The starting design is a 118-residue nanobody set against a glutaredoxin domain-containing protein from an unclassified gammaproteobacterium.

Target sequence: MSLKRKLKRVKKVTKKQNSSLIYTVYSKKNCSFCDRAITLLEDLNHQVIVKKIDEDIAHFTEMREKAPAMRTMPVIFENNDLIGGYSDLINSLEHE

Starting nanobody: QVQLVESGGGLVQAGGSLRLSCAASRSISGADLLGWYRQAPGKQRELVADILSSGSTAYADSVKGRFTIARDNAKNTAYLQMNSLKPEDTAVYYCNAVVLGRRRYSLWGQGTQVTVSS

Structure prediction before any mutation:
């Protein structure tokens, strides 16, 4: 039981990281809803890619190119589709 | 029908405190998110704070350090402790409960007025 439980836990984590849906969260330091969005998505076992725009100019440039109308943080994508900010993520998850 | 009922709003002087409560009219077991939104006249509704079923909390920058959200898991009740209130906090406060997964839905209360006088 315990050995099988450990193996299931390892396989479960690997399997969840390879799900078909990938979320990209553009984030920055001192952003409460950035951190919340990441936590919520991980708790739902979604694959999350975090791009820190305050640590890497390439991430900031990418975000500006892909979502030029966004004026708030975080900026969240589901695969290649712009979701919006954290409140938009909640609304998207409510309608799935 | 399940409904959310907010209470604890009112008029308070700047620097004062209020505690808002949000209770379901009956059990809505397993709400993934309980949260508070607010809307001031002429402004868009904004998320103030939320709490996950795990107990993890998040706050808007404008209220961080002043407001505390809590959840009573046995009662599916959320609380918002509001300290050091400012006139800018004046709004109708709405409670929201969200169920995610296969039976997705959200519930909204009718709101409770908070007025902070200078």
């Amino acid at each position: 039981m315990s050995l099988k439980r450990k193996l299931k836990r390892v396989k479960k984590v690997t399997k969840k990281q390879n799900s078909s849906l990938i979320y990209t969260v553009y984030s920055k330091k001192n952003c409460s809803f950035c951190d919340r969005a990441i936590t919520l998505l991980e708790d739902l076992n979604h694959q999350v890619i975090v791009k820190k725009i305050d640590e890497d100019i390439a991430h900031f440039t990418e975000m500006r190119e892909k979502a030029p109308a966004m004026r708030t943080m975080p900026v969240i994508f589901e695969n290649n589709d712009l979701i919006g900010g954290y409140s938009d993520l909640i609304n998207s998850l409510e309608h799935e | 029908q399940v409904q959310l009922v907010e209470s604890g709003g009112g008029l308070v002087q700047a620097g004062g405190s209020l505690r808002l409560s949000c209770a379901a009219s009956r059990s809505i077991s397993g709400a993934d998110l309980l949260g508070w939104y607010r809307q001031a006249p002429g402004k868009q509704r904004e998320l103030v704070a939320d709490i996950l079923s795990s107990g993890s909390t998040a706050y808007a920058d404008s209220v961080k350090g002043r407001f505390t959200i809590a959840r009573d898991n046995a009662k599916n009740t959320a609380y918002l402790q509001m300290n050091s209130l400012k006139p800018e906090d004046t709004a109708v406060y709405y409670c929201n409960a969200v169920v995610l997964g296969r039976r997705r839905y959200s519930l909204w209360g009718q709101g409770t007025q908070v007025t902070v006088s200078s």

All structures and binding effects here are computed estimates, with no experiment behind them. Residues are numbered sequentially along each chain, not by an antibody scheme.

The nanobody sits on a mostly helical surface. Its CDR2 loop and nearby framework cover target Ser32, Phe33, Arg36 and Tyr86. CDR1 touches target Ile90, while CDR3 reaches Leu44, Leu93, Glu94 and Glu96. Each round makes swaps in the nanobody and is judged against the best design so far, initially this one.

Problem: Suppose we keep only variants predicted to bind better. Does Arg104 to Asn with Tyr105 to Arg qualify?

Solution: It doesn't; predicted binding goes down. Arg104 forms a salt bridge with target Glu96 and hydrogen-bonds to the Leu93 backbone, while Tyr105 has no steady contact. The variant cannot be placed confidently. Losing the bridge may matter, but the swaps are tested together.

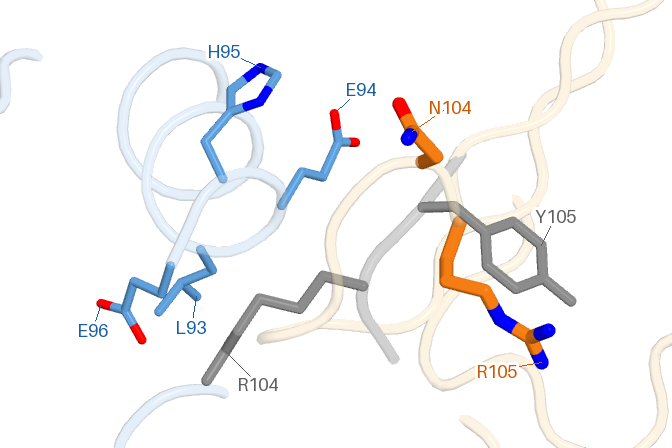
Arg104 to Asn and Tyr105 to Arg on the earlier pose near target Leu93, Glu94 and Glu96, with old side chains gray, new ones orange and target residues blue. In every panel, a dashed line is a polar contact in that particular model; the text counts only contacts that most of the models share.

Problem: What does Leu52 to Glu with Ala58 to Asp do to affinity?

Solution: It lowers predicted affinity sharply. Both original residues pack against target Arg36, and Ala58 also meets Phe33. Two acids beside an arginine might seem attractive, yet no reliable pose emerges.

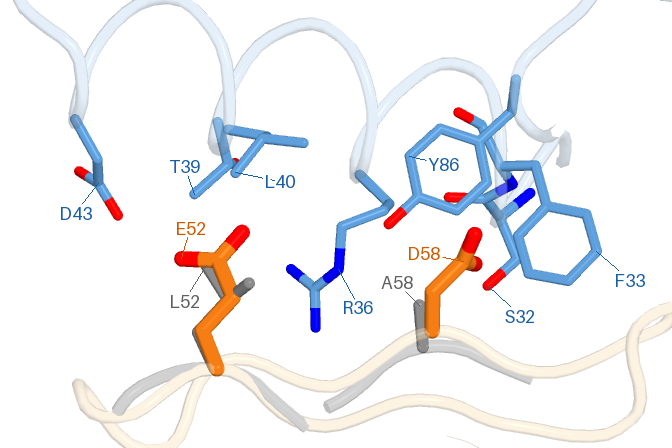
Leu52 to Glu and Ala58 to Asp on the earlier pose, near target Phe33 and Arg36.

Problem: Does Leu52 to Glu alone make the nanobody bind better?

Solution: No, it is predicted to bind far worse. This swap is enough to leave the pose uncertain. It replaces nonpolar packing on target Arg36 with a charge that Asp43 may repel.

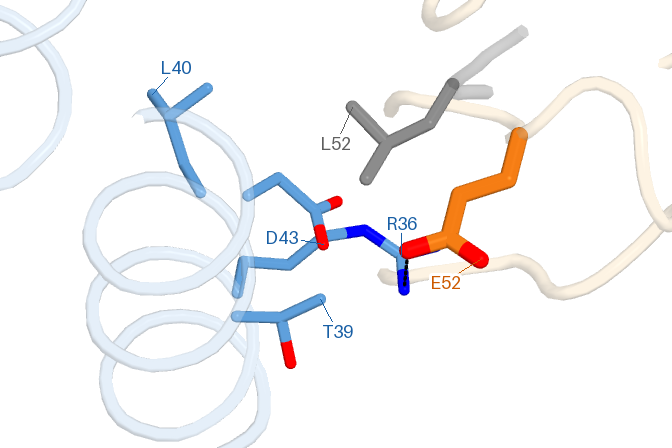
Leu52 to Glu near target Arg36 and Asp43.

Problem: If we swap Arg104 to Tyr, does binding go down?

Solution: Yes, predicted binding drops steeply, and the placement becomes doubtful. Neutral tyrosine cannot renew the salt bridge to target Glu96, which suggests that this acidic patch favors a positive partner.

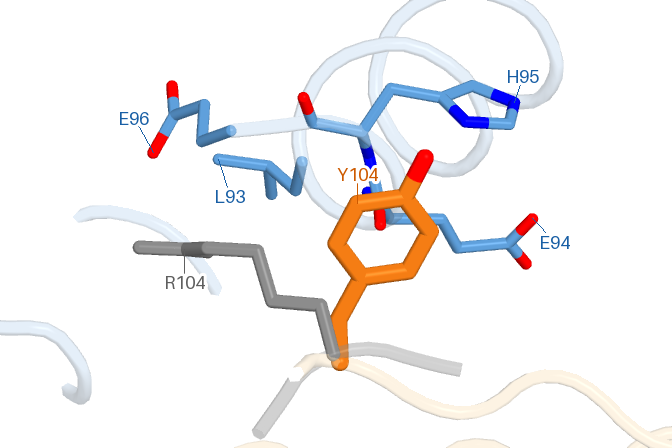
Arg104 to Tyr on the earlier pose, near target Glu94 and Glu96.

Problem: How does Leu52 to Pro change binding?

Solution: It erodes predicted binding severely, with no dependable pose. Proline offers less reach toward target Arg36 than leucine, and its constrained backbone may distort CDR2.

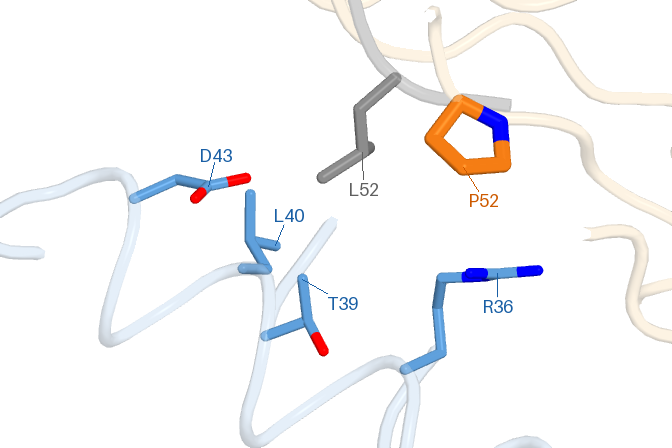
Leu52 to Pro near target Arg36 and Leu40.

Problem: Does the Ser106 to Ala variant lose affinity?

Solution: Yes, predicted affinity is lost. Both residues only graze target Glu94, so the contacts do not explain the decline, though alanine does give up a hydroxyl capable of hydrogen bonding.

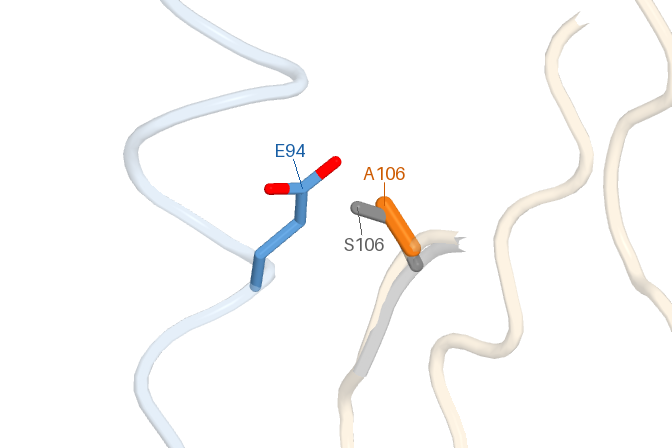
Ser106 to Ala beside target Glu94.

Problem: Does Ala58 to Ile qualify as an improvement?

Solution: It doesn't; predicted binding falls a long way. Alanine's methyl group rests against target Phe33 and Arg36. With isoleucine the model finds no convincing fit, probably because the space is too tight.

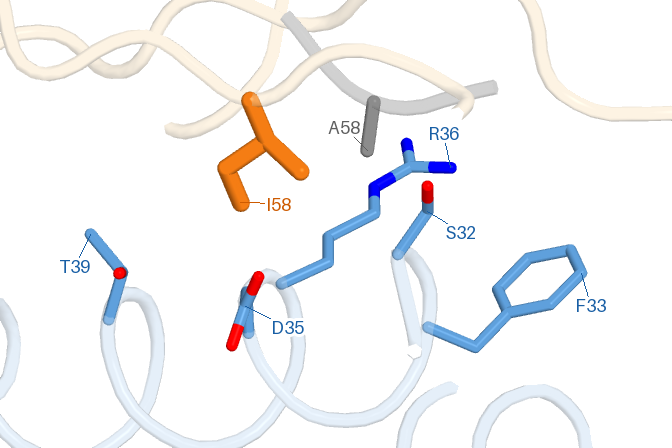
Ala58 to Ile near target Phe33 and Arg36.

Problem: What does Tyr59 to Leu do to affinity?

Solution: It raises predicted affinity, and this becomes the best design so far. Tyr59 hydrogen-bonds to target Ser32 through its backbone, whereas leucine only brushes Ser32 and Phe33. Elsewhere, nanobody Val98 gains packing on target Ile90. The benefit may come from a small shift in seating, since the local contacts do not account for it.

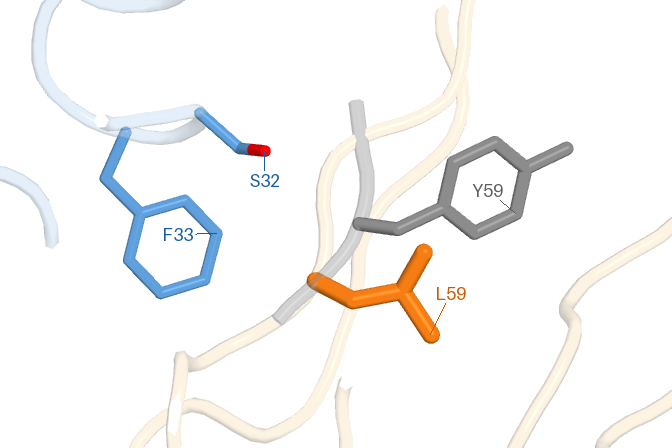
Tyr59 to Leu near target Ser32 and Phe33.

Problem: With Leu59 in place, does Leu52 to Met make the nanobody bind better?

Solution: Yes, predicted binding goes up, and Met52 is carried forward. Leucine packs only on target Arg36, while methionine also reaches Thr39, Leu40 and Asp43. Its flexible, uncharged chain seems well suited to lying along this helix. Nanobody Leu59 also makes the backbone hydrogen bond to target Ser32, although Ala58 loses its packing on that serine.

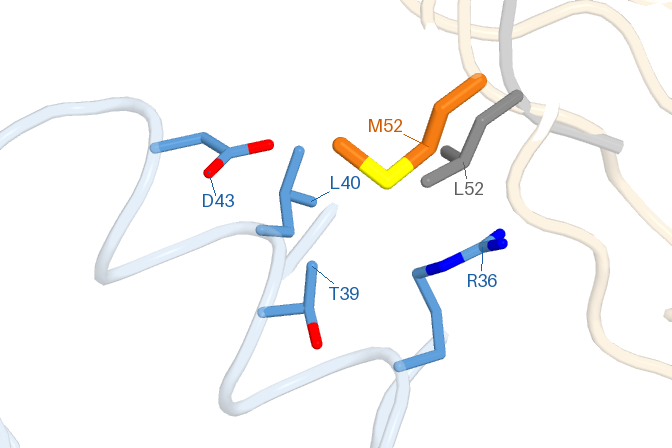
Leu52 to Met near target Arg36, Thr39, Leu40 and Asp43.

Problem: If we swap Leu100 to Met, does binding go down?

Solution: Yes, predicted binding drops. Leucine packs on target Leu40, Leu44, Leu93 and Glu94, but methionine keeps only Leu40 and Leu93. Nanobody Ala58 regains target Ser32, yet Met52 loses Leu40 and Asp43, and Arg104 loses its hydrogen bond to Leu93. Branched leucine apparently fills this spot better and steadies other contacts.

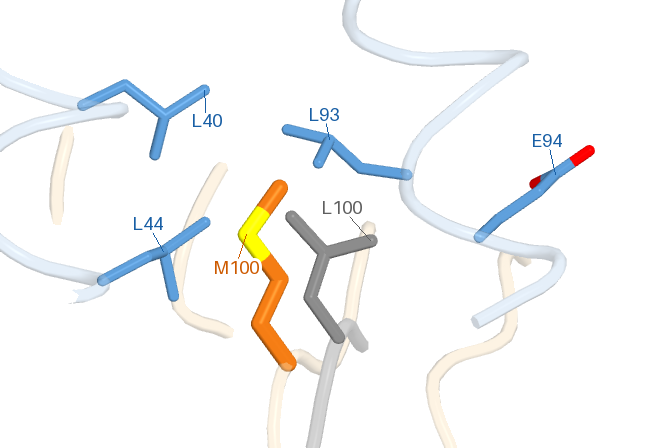
Leu100 to Met near target Leu40, Leu44, Leu93 and Glu94.

Problem: How does Leu33 to Tyr with Val98 to Thr change binding?

Solution: It erodes predicted binding heavily. Both original residues pack on target Ile90, and the variant has no trustworthy pose. Added bulk or polarity could spoil this nonpolar contact, but neither swap can be singled out.

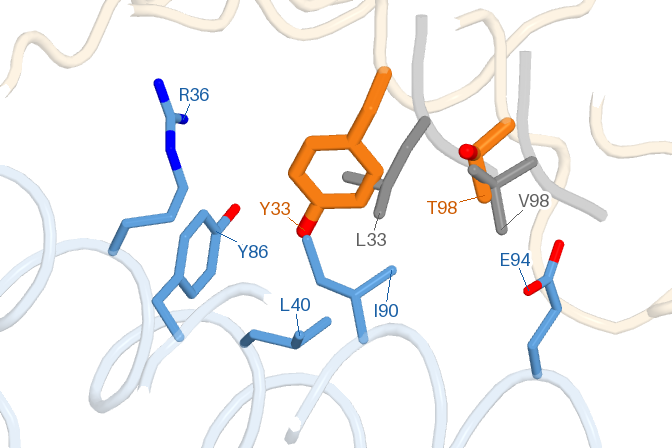
Leu33 to Tyr and Val98 to Thr near target Tyr86 and Ile90.

Problem: Does the variant combining Leu33 to Tyr and Leu100 to Pro lose affinity?

Solution: Yes, the predicted loss is large, and the pose is unresolved. The pair alters both the contact with target Ile90 and the packing around Leu44 and Leu93, so either swap could be responsible.

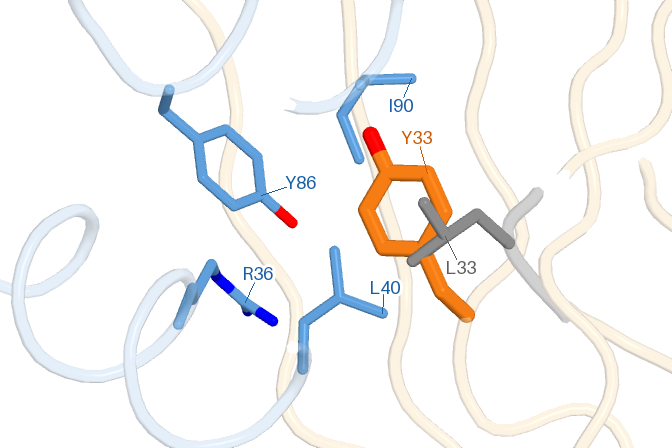
Leu33 to Tyr near target Tyr86 and Ile90.

Problem: Does Met52 to Lys earn a place in the design?

Solution: It doesn't; predicted binding plunges, leaving no secure placement. Lysine is long and flexible like methionine, but would bring positive charge beside target Arg36 and Leu40. Since glutamate also fares badly here, the site appears to prefer an uncharged chain.

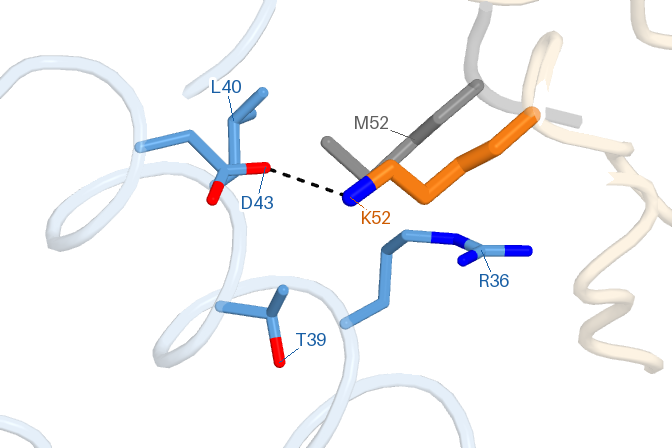
Met52 to Lys near target Arg36, Leu40 and Asp43.

Problem: What does Asp50 to Glu do to affinity?

Solution: It lowers predicted affinity greatly. Aspartate forms a salt bridge with target Arg36 and both hydrogen-bonds to and packs on Tyr86. Glutamate keeps the charge but yields no reliable pose, suggesting that one extra carbon misplaces the acid.

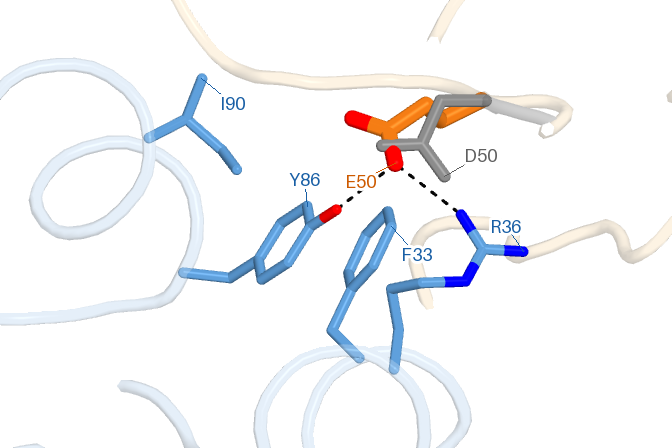
Asp50 to Glu near target Arg36 and Tyr86.

Problem: Does Ala58 to Lys make the nanobody bind better?

Solution: No, it is predicted to bind much worse, and its position on the target is uncertain. Like isoleucine, lysine probably overfills the space by target Phe33, and Arg36 may also repel it.

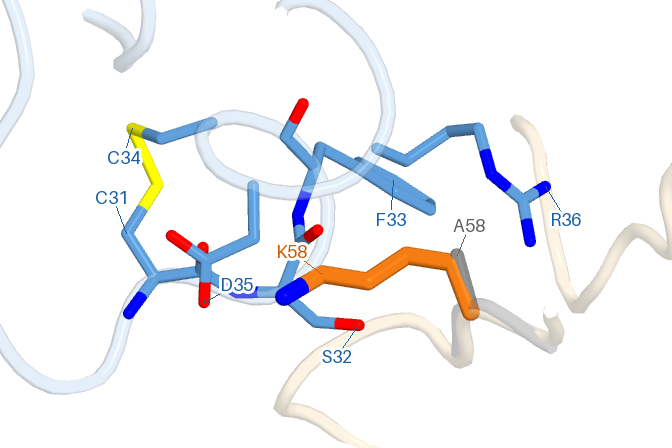
Ala58 to Lys on the earlier pose, near target Phe33 and Arg36.

Problem: If we swap Leu33 to Phe, does binding go down?

Solution: Yes, predicted binding drops steeply, with no convincing pose. Phenylalanine is nonpolar like leucine, so the likely trouble is fitting a broad, rigid ring against target Ile90. That would also fit both Tyr33 variants.

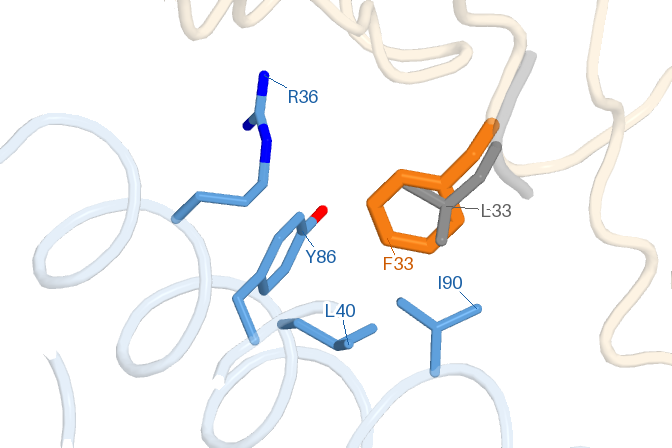
Leu33 to Phe near target Tyr86 and Ile90.

Problem: How does Leu59 to His with Ser106 to His change binding?

Solution: It erodes predicted binding. In the best design so far, Ser106 packs on and hydrogen-bonds to target Glu94. His106 keeps both interactions and adds Ile90, but His59 loses the backbone bond to target Ser32. That loss is only a possible cause, as the swaps are not tested separately.

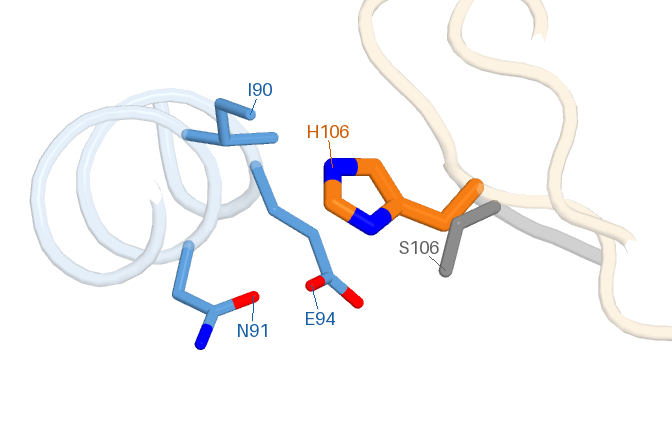
Ser106 to His near target Ile90 and Glu94.

Problem: Does the variant combining Asp32 to Ser and Val99 to Tyr lose affinity?

Solution: No, it gains predicted affinity, and both swaps are kept. Neither position steadily touches the target before or after, but nanobody Ser106 gains a backbone hydrogen bond to target Glu94. The effect may be indirect, through loop shape or charge, and cannot be credited to either swap alone.

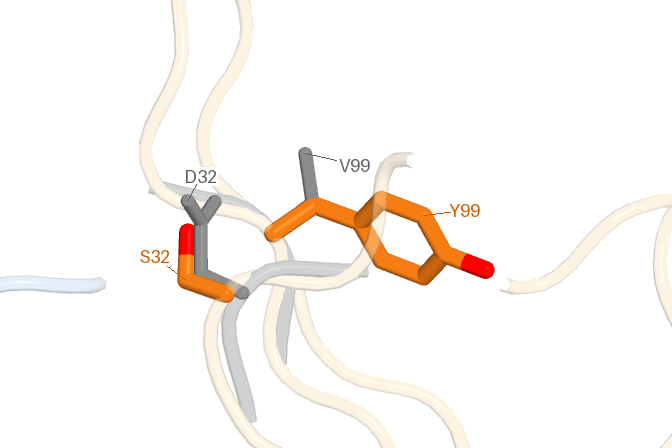
Asp32 to Ser and Val99 to Tyr, with no target residue close enough to draw.

Problem: Does Asp50 to Ile qualify as an improvement?

Solution: It doesn't; predicted binding falls sharply, and no confident fit remains. Isoleucine can supply neither the salt bridge to target Arg36 nor the hydrogen bond to Tyr86. Together with the glutamate result, this suggests that both charge and length matter.

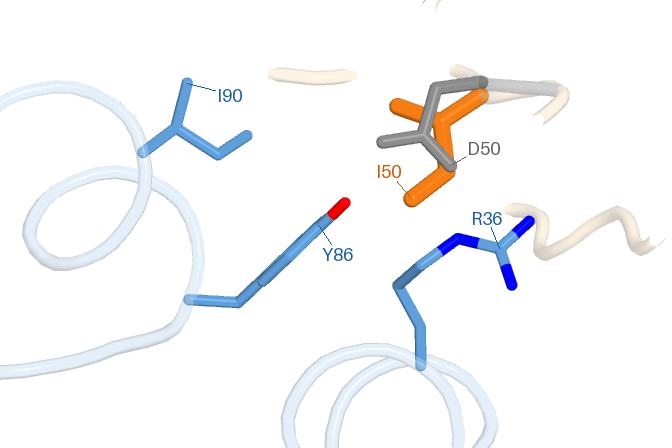
Asp50 to Ile on the earlier pose, near target Arg36 and Tyr86.

The best design overall carries Asp32 to Ser, Leu52 to Met, Tyr59 to Leu and Val99 to Tyr. It is predicted to bind far better than the start, with a confidently modeled interface.

Final nanobody: QVQLVESGGGLVQAGGSLRLSCAASRSISGASLLGWYRQAPGKQRELVADIMSSGSTALADSVKGRFTIARDNAKNTAYLQMNSLKPEDTAVYYCNAVYLGRRRYSLWGQGTQVTVSS

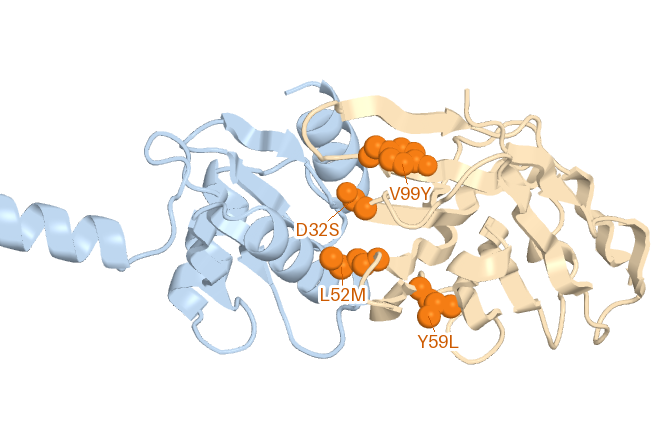
The whole final complex, with the target pale blue, the nanobody pale orange and changed side chains as orange spheres.

Around target Arg36, the predictions favor a short acid at nanobody position 50 that also bonds to Tyr86, flexible, uncharged methionine at 52, and small alanine at 58. Leucine is preferred to tyrosine at 59. Nanobody Leu47, Ser56 and Ala60 complete this patch, though none is varied here.

Across the rest of the site, the predictions favor nanobody Leu33 and Val98 against target Ile90, Leu100 against Leu44 and Leu93, positive Arg104 opposite Glu96, and Ser106 hydrogen-bonding to Glu94. Ser32 and Tyr99 in the nanobody appear to help as a pair without steady contact. The changes to avoid are aromatic rings at 33, a longer or nonpolar residue at 50, charge or proline at 52, bulk at 58, methionine at 100, loss of the arginine at 104 and alanine at 106.